A nanobody against a DUF4265 domain-containing protein

The surface covered by this nanobody was a patch of strands and neighbouring loops on a DUF4265 domain-containing protein from Actinomycetes, with a mixture of nonpolar and charged side chains. All structures and binding outcomes described here were computed rather than measured.

Target sequence: MGLTKIRFHLEVDEDGWPPAESEGLWAEPLGDGRFRVDNTPWFVRGISAEDTVKAAPGADGVLWFMETLERSGHQTIRVIPRTDGPLNGDQQLVLDAFAPLGVAGEGFSQALRIVALDIDRDADLAAVKKLCIDGEADGRWHYEEGSVTSEWLAI

Starting nanobody: EVQLVESGGGVVQPGGSLRLSCAASGFSISDYVMYWYRQAAGIERELIASILSDDYAYYVDSVKGRFTISRDNSENTMYLQMNSLRAEDTGLYYCAAGELDNFGRIEIDYWGQGTLVTVSS

Co-folded model of the target and the binder:
């Protein structure tokens, strides 16, 4: 409806990860070059859904991320279901595991087995983090913290 | 049988263009990150471009603006359009298919045999 795409530059390491120069996220314009991020990143670090960011058009007319203006308090967690574990690489089973905690997410459908989770500010962070850790310990998945708060880190 | 087969290499003058193809069989490239690597004589194979989808591609600085990676999942084929070729682009060009391993790193599952590009006056 009023959403526009903001591109975020990605730092690609010597092994070629992530396999893209930039990532586009949908965002709601707030005026004066400010935007509220509307989805959860697959690759960019330090950005969560509902963050307020500043972006401006480059020479190509594309809106490029400049800086974060306000953090939403959402966590961004990325989960990779293991192919050698009980979930057999199934991204939906990751979503099913987190759904009882009220955590929403989306599986990357094209070439990668990444599930991006959006943990809102009202979530039971201790329960969510315990599930992440337990699933890694019992071979269900590998997880990484894409953007997390100091409260999450302290758990 | 899984195969990646490169084609389109050849001899070309500086400033010229070539279009490389990488045809896959035995698997669907739609399930993979696809890569082009190049190897000049006496040096290590280097990544030059990758593509996950039309919106997600990467190029090293030395080829950015001159090379375009693309994929056609319906033809199960990846391409590299190389324009404004220079002598330093000479080398053996490999395609590769990689996937995310269980620890968040890319693992190359399949390599092609390579196609030779020679940029020579």
């Amino acid at each position: 409806m009023g959403l526009t795409k903001i591109r975020f530059h990605l730092e690609v390491d010597e092994d070629g990860w992530p396999p893209a120069e930039s990532e586009g996220l949908w965002a709601e314009p707030l005026g004066d070059g400010r935007f509220r991020v509307d989805n959860t990143p697959w690759f960019v670090r330090g950005i969560s859904a509902e963050d307020t960011v500043k972006a401006a058009p480059g020479a190509d007319g594309v809106l490029w991320f400049m800086e974060t203006l306000e953090r939403s308090g959402h966590q961004t967690i990325r989960v990779i279901p293991r192919t050698d574990g009980p979930l057999n690489g199934d991204q939906q089973l990751v979503l099913d595991a987190f759904a009882p905690l009220g955590v929403a997410g989306e599986g990357f459908s094209q070439a990668l087995r990444i599930v991006a989770l959006d943990i809102d500010r009202d979530a039971d962070l201790a329960a969510v983090k315990k599930l992440c850790i337990d699933g890694e310990a019992d071979g269900r998945w590998h997880y990484e913290e894409g953007s997390v708060t100091s409260e999450w880190l302290a758990i | 049988e899984v195969q990646l087969v490169e084609s389109g290499g050849g001899v070309v003058q500086p400033g010229g263009s070539l279009r490389l193809s990488c045809a896959a069989s035995g698997f669907s490239i739609s399930d993979y990150v696809m890569y082009w690597y190049r190897q000049a004589a006496g040096i290590e194979r280097e990544l030059i471009a990758s593509i996950l989808s039309d919106d997600y591609a990467y190029y090293v600085d030395s080829v950015k603006g001159r090379f375009t990676i693309s994929r056609d999942n319906s033809e199960n084929t990846m391409y590299l359009q190389m324009n404004s070729l220079r002598a330093e682009d000479t080398g053996l060009y490999y395609c590769a298919a990689g996937e995310l391993d269980n620890f968040g790193r890319i693992e190359i599952d399949y390599w092609g045999q390579g196609t030779l590009v020679t940029v020579s006056s």

Numbering runs sequentially along each chain, not by an antibody scheme, and residues belong to the nanobody unless assigned to the target. Each mutant was made from, and compared with, the best design so far.

When introduced into this binder, Tyr56His+Ala57Ile+Asp101Gly was predicted to impair binding severely. In CDR2, Tyr56 had rested against target Ala20, Glu23 and Phe43, and Ala57 had shared a backbone hydrogen bond with target Glu21. In CDR3, Asp101 had made a backbone hydrogen bond to target Arg113. The mutant could not be placed reliably, and no single replacement could be blamed.

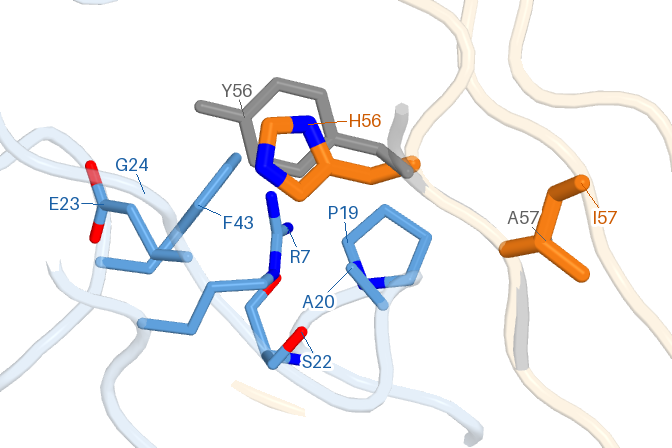
Tyr56His and Ala57Ile, overlaid on the earlier pose near target Ala20, Glu23 and Phe43, with old side chains gray, new ones orange and target residues blue. Dashes in these pictures mark polar contacts in a single prediction; the text follows the consensus of the predictions, so the two can differ.

The predicted change in binding for Leu100Glu was a large decrease. This CDR3 leucine had nestled among target Trp17, Ile80, Leu112 and Ile114, whereas the mutant had no dependable binding geometry. Burying a carboxylate among those nonpolar groups probably cost too much in lost hydration.

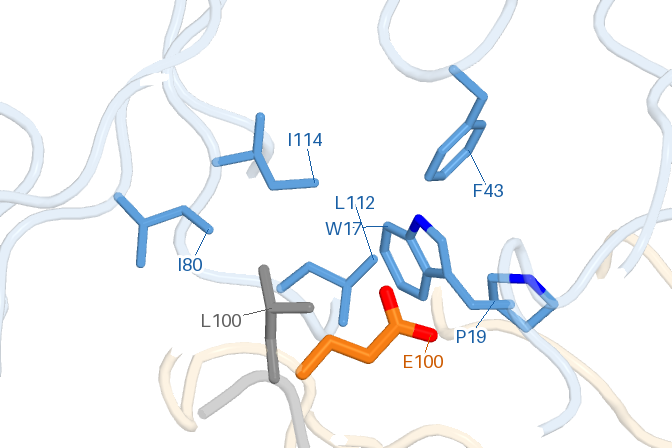
Leu100Glu, overlaid on the earlier pose among target Trp17, Ile80, Leu112 and Ile114.

Under Asp55Ile, the interface was expected to become much weaker. Asp55 in CDR2 had made a backbone hydrogen bond to target Arg7. The mutant's placement was uncertain, but a branched hydrocarbon plausibly suited this positively charged neighbourhood less well than an acid.

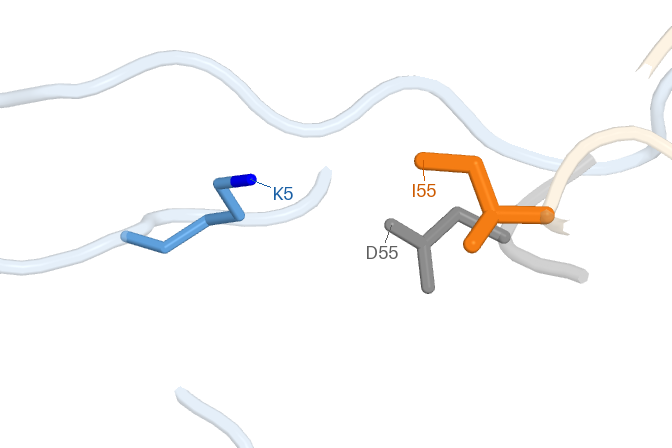
Asp55Ile beside target Lys5.

Introducing Gly104Asn into CDR3 impaired predicted binding. Glycine had only grazed target Trp17, Ile80 and His142. Asparagine pressed against target Ile80, while Phe103 lost its contact with target Arg82, suggesting that the added side chain disturbed the loop. The starting design remained the best so far.

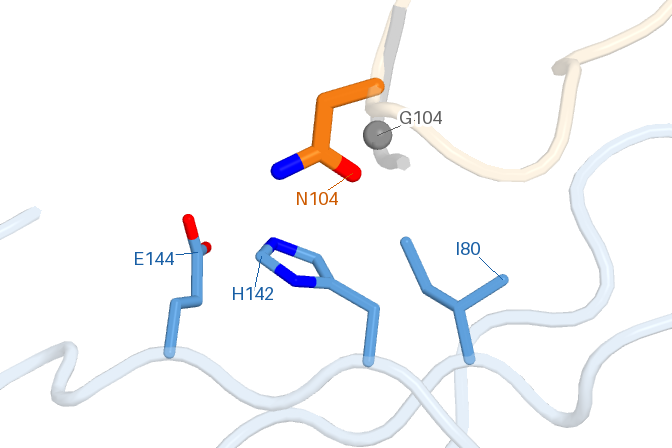
Gly104Asn with target Ile80, His142 and Glu144.

For Ala57Ile, the computed change in binding was an increase, and the replacement was carried forward. Both residues made the same backbone hydrogen bond with target Glu21, so the contacts did not explain the gain.

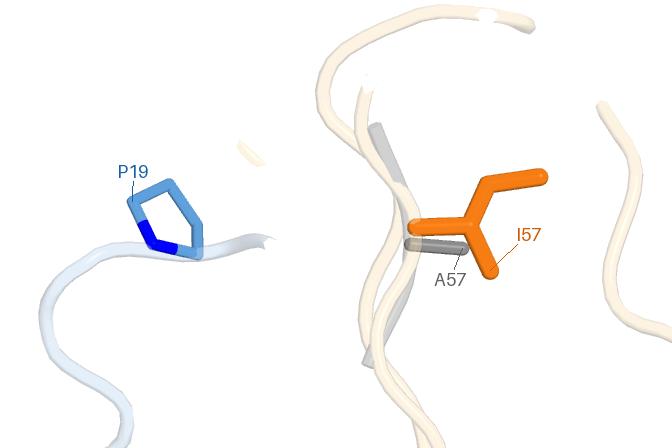
Ala57Ile beside target Pro19.

With Asn102Ser, the modelled interface became far weaker. The CDR3 asparagine had leaned on target Arg82 and hydrogen-bonded to target Thr83 and Asp84. Serine kept the other contacts but lost the bonds to both the side chain and backbone of target Thr83, probably because it was shorter and lacked the versatile amide. A new salt bridge from Asp55 to target Lys5 did not compensate.

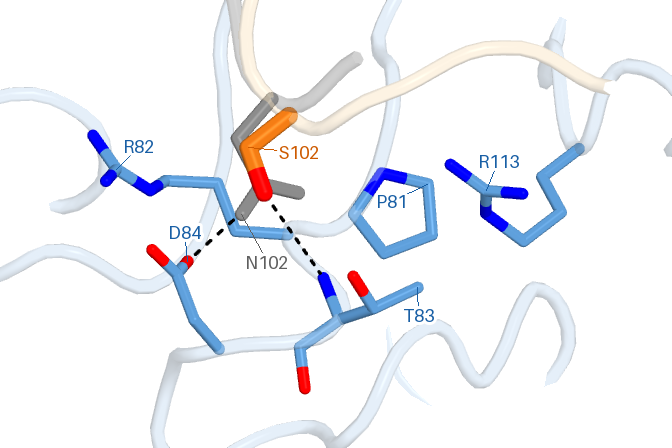
Asn102Ser with target Arg82, Thr83 and Asp84.

When placed in CDR2, Ser53Asp had essentially no effect on predicted binding and was not kept. Serine had only brushed target Gln110, and aspartate found no lasting partner. Elsewhere, Leu100 gained a backbone hydrogen bond with target Ala111, while Leu52 lost contact with target Pro19.

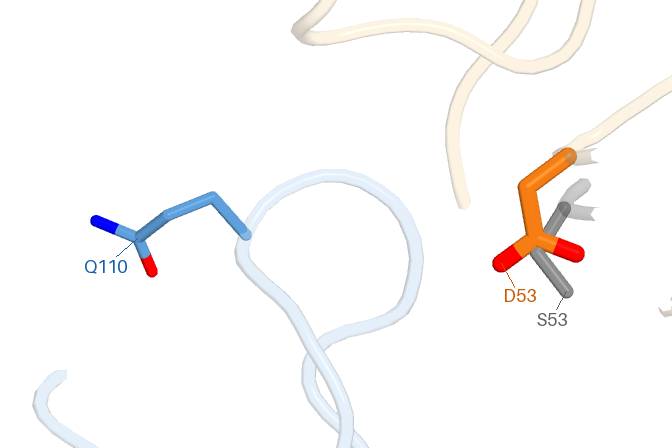
Ser53Asp beside target Gln110.

The predicted effect of Asp101Lys was an increase in binding, making this the best design so far. Neither side chain made more than glancing contact, but the neighbouring residues changed partners. Asn102 gave up target Arg82 and the backbone of target Thr83 and settled against target His142, while Phe103 gained target Arg78 and Val79. The benefit therefore seemed indirect, arising from a rearranged CDR3.

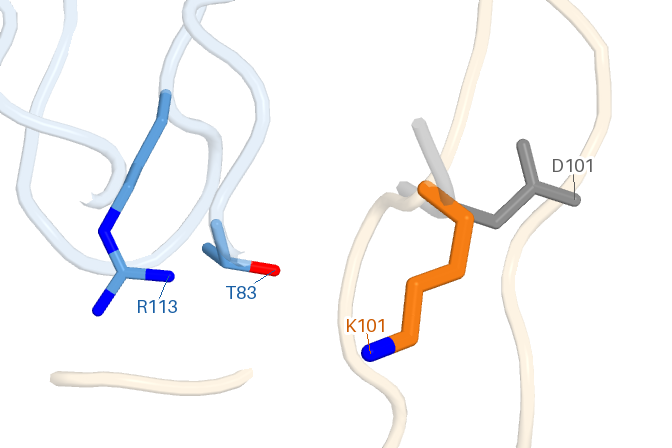
Asp101Lys with target Thr83 and Arg113.

Under Asp55Glu+Tyr59Arg+Glu99Tyr, the interface was expected to become stronger, and all three were carried forward. Asp55 had formed a salt bridge with target Lys5, and the longer glutamate paired with both target Lys5 and Arg7. Arg59 preserved the backbone hydrogen bond to target Glu21 and took over the salt bridge to it from framework Lys64. Tyr99 exchanged a salt bridge with target Arg113 for packing against that residue and hydrogen bonds to it and to target Thr83. Each change was chemically plausible, but none was tested alone.

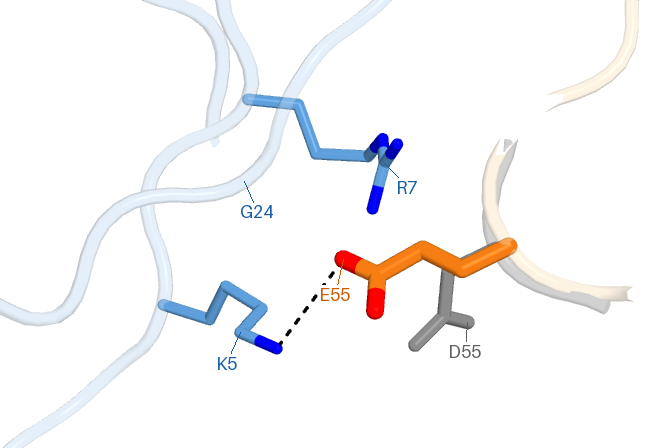
Asp55Glu with target Lys5, Arg7 and Gly24.

Introduced into CDR1, Asp31Phe left predicted binding about the same and was not retained. A hydrogen bond to target Gln110 gave way to ring packing on the same residue, apparently an even trade.

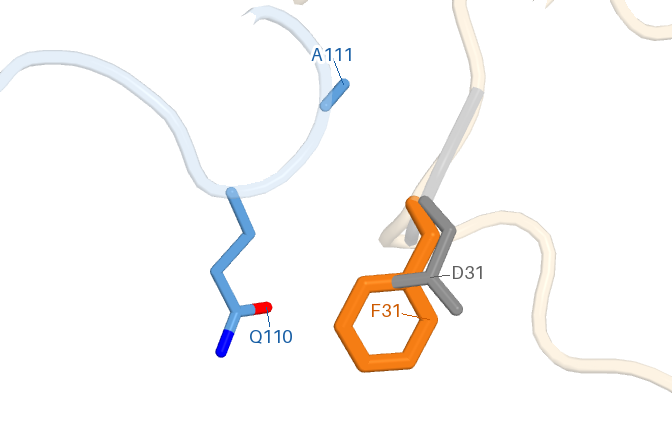
Asp31Phe with target Gln110 and Ala111.

The computed change in binding for Tyr56Lys+Tyr99Asp+Leu100Phe was a steep decrease. Lys56 still reached target Ala20 and Phe43 but lost the tyrosine's contacts with target Glu23 and Phe108. Asp99 offered a salt bridge to target Arg113 in place of packing and hydrogen bonds. Phe100 stayed on the nonpolar patch and gained target Pro19 and Phe43, but lost target Ile80 and the backbone hydrogen bond to target Arg113. Any of these losses could have contributed.

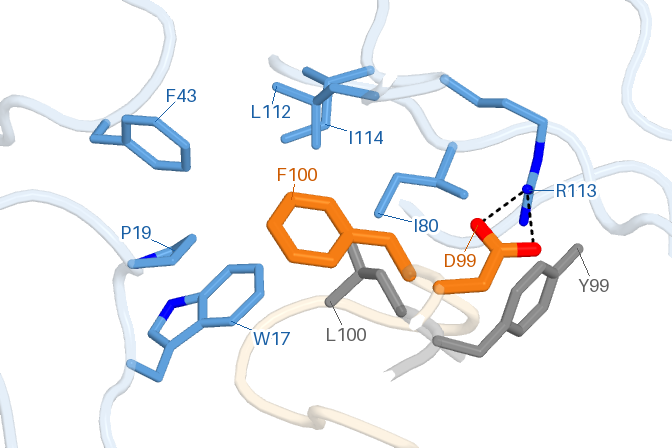
Leu100Phe and Tyr99Asp with target Trp17, Ile80, Leu112, Arg113 and Ile114.

Under the reversion Ile57Ala, the modelled interface became neither appreciably stronger nor weaker, so isoleucine stayed. The backbone hydrogen bond with target Glu21 again persisted. The earlier advantage of isoleucine may have depended on the surrounding sequence, which had since changed.

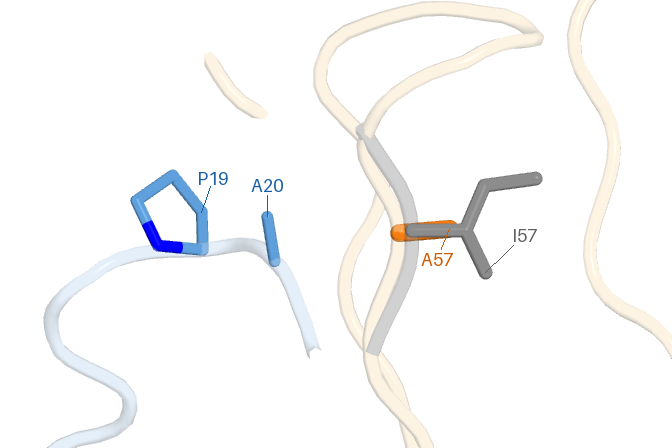
Ile57Ala with target Pro19 and Ala20.

When introduced together, Ile57Arg+Lys101Ser+Phe103Lys were predicted to impair binding greatly. Arg57 kept the backbone bond, and Ser101 lost only a faint contact with target His142. Phe103, however, had lain across target Arg78, Val79, Ile80, Ile114, His142, Tyr143 and Glu144, and Lys103 held on to none of them. Asn102 returned to its earlier partners, while Tyr99 let go of target Arg113. Losing the ring was a likely cause, though it was not isolated.

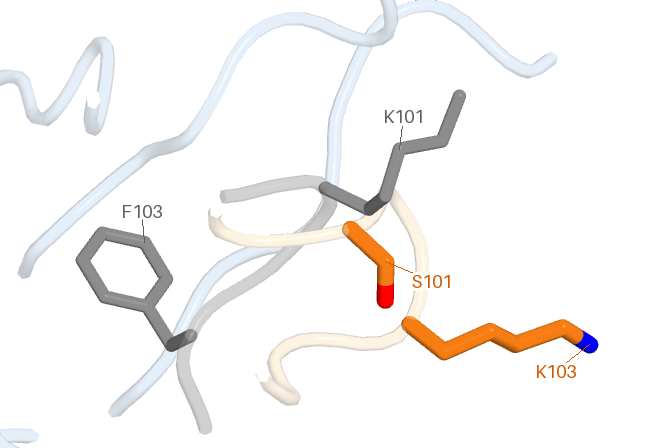
Phe103Lys and Lys101Ser, with the previous binder overlaid on the new pose and no target residue near enough to be drawn.

For Val33Leu, the predicted change in binding was negligible, and valine was kept. Either side chain rested on target Pro19, so this CDR1 site appeared to tolerate extra bulk without profiting from it. Elsewhere, Tyr58 lost contact with target Glu21.

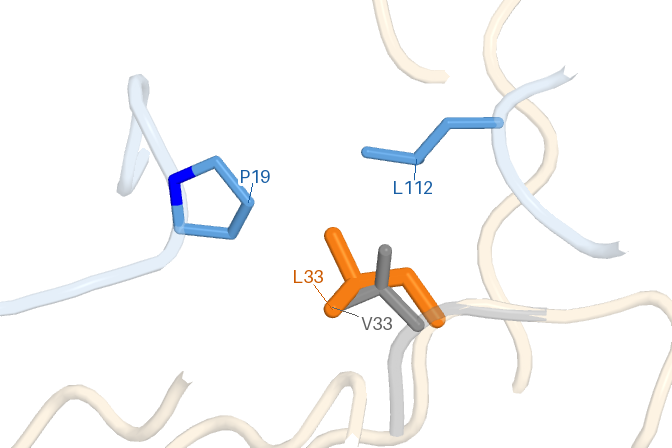
Val33Leu with target Pro19 and Leu112.

Under Lys101Asp+Asn102Ser+Phe103Tyr, the interface was expected to become far weaker. Asp101 had no stable contact, and Ser102 touched target Arg82 where asparagine had hydrogen-bonded to target His142. Of the broad surface beneath Phe103, tyrosine retained only target His142. Its hydroxyl may have fitted poorly, but aspartate at 101 and serine at 102 had each fared worse in earlier comparisons, so tyrosine could not be singled out.

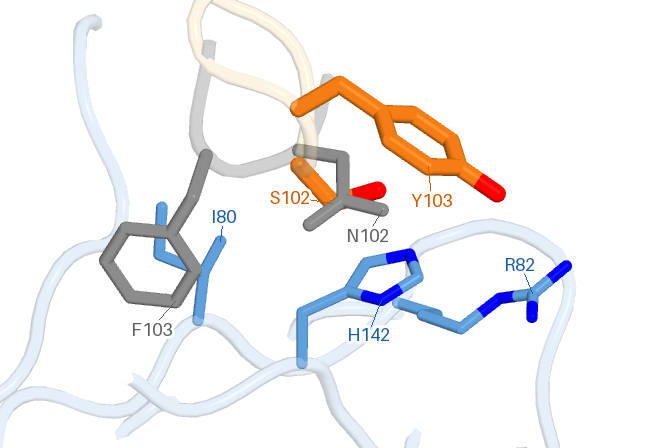
Phe103Tyr and Asn102Ser near target Ile80, Arg82 and His142, with the previous binder overlaid on the new pose.

The best design overall carried Asp55Glu+Ala57Ile+Tyr59Arg+Glu99Tyr+Asp101Lys. Its interface was modelled with confidence, and it was predicted to bind far better than the starting nanobody.

Final sequence: EVQLVESGGGVVQPGGSLRLSCAASGFSISDYVMYWYRQAAGIERELIASILSDEYIYRVDSVKGRFTISRDNSENTMYLQMNSLRAEDTGLYYCAAGYLKNFGRIEIDYWGQGTLVTVSS

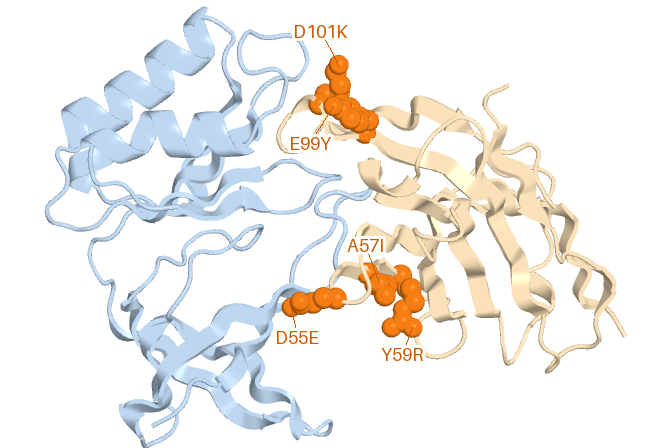
The final complex, with the target pale blue, the binder pale orange and side chains that differ from the start as orange spheres.

Taken together, the predictions favored a CDR3 anchored by nonpolar side chains, with Leu100 among target Trp17, Ile80, Leu112 and Ile114, and Phe103 across the target strands bearing Val79 and Tyr143. Around these anchors they preferred Lys101, probably for its effect on the loop, a hydrogen-bonding asparagine at 102 and glycine at 104. In CDR2, the favored design set aromatic Tyr56 against target Phe43 and Phe108, paired the backbone of residue 57 with target Glu21, and placed an acid at 55 facing target Lys5 and Arg7. Glu55 was favored as part of a set with Arg59, opposite target Glu21, and Tyr99, against target Arg113. Positions 31, 33 and 53 were indifferent to the replacements tried. The predictions argued against an acid at 100, a nonpolar residue at 55, a shorter side chain at 102, added bulk at 104, and combinations that replaced Tyr56 or Phe103.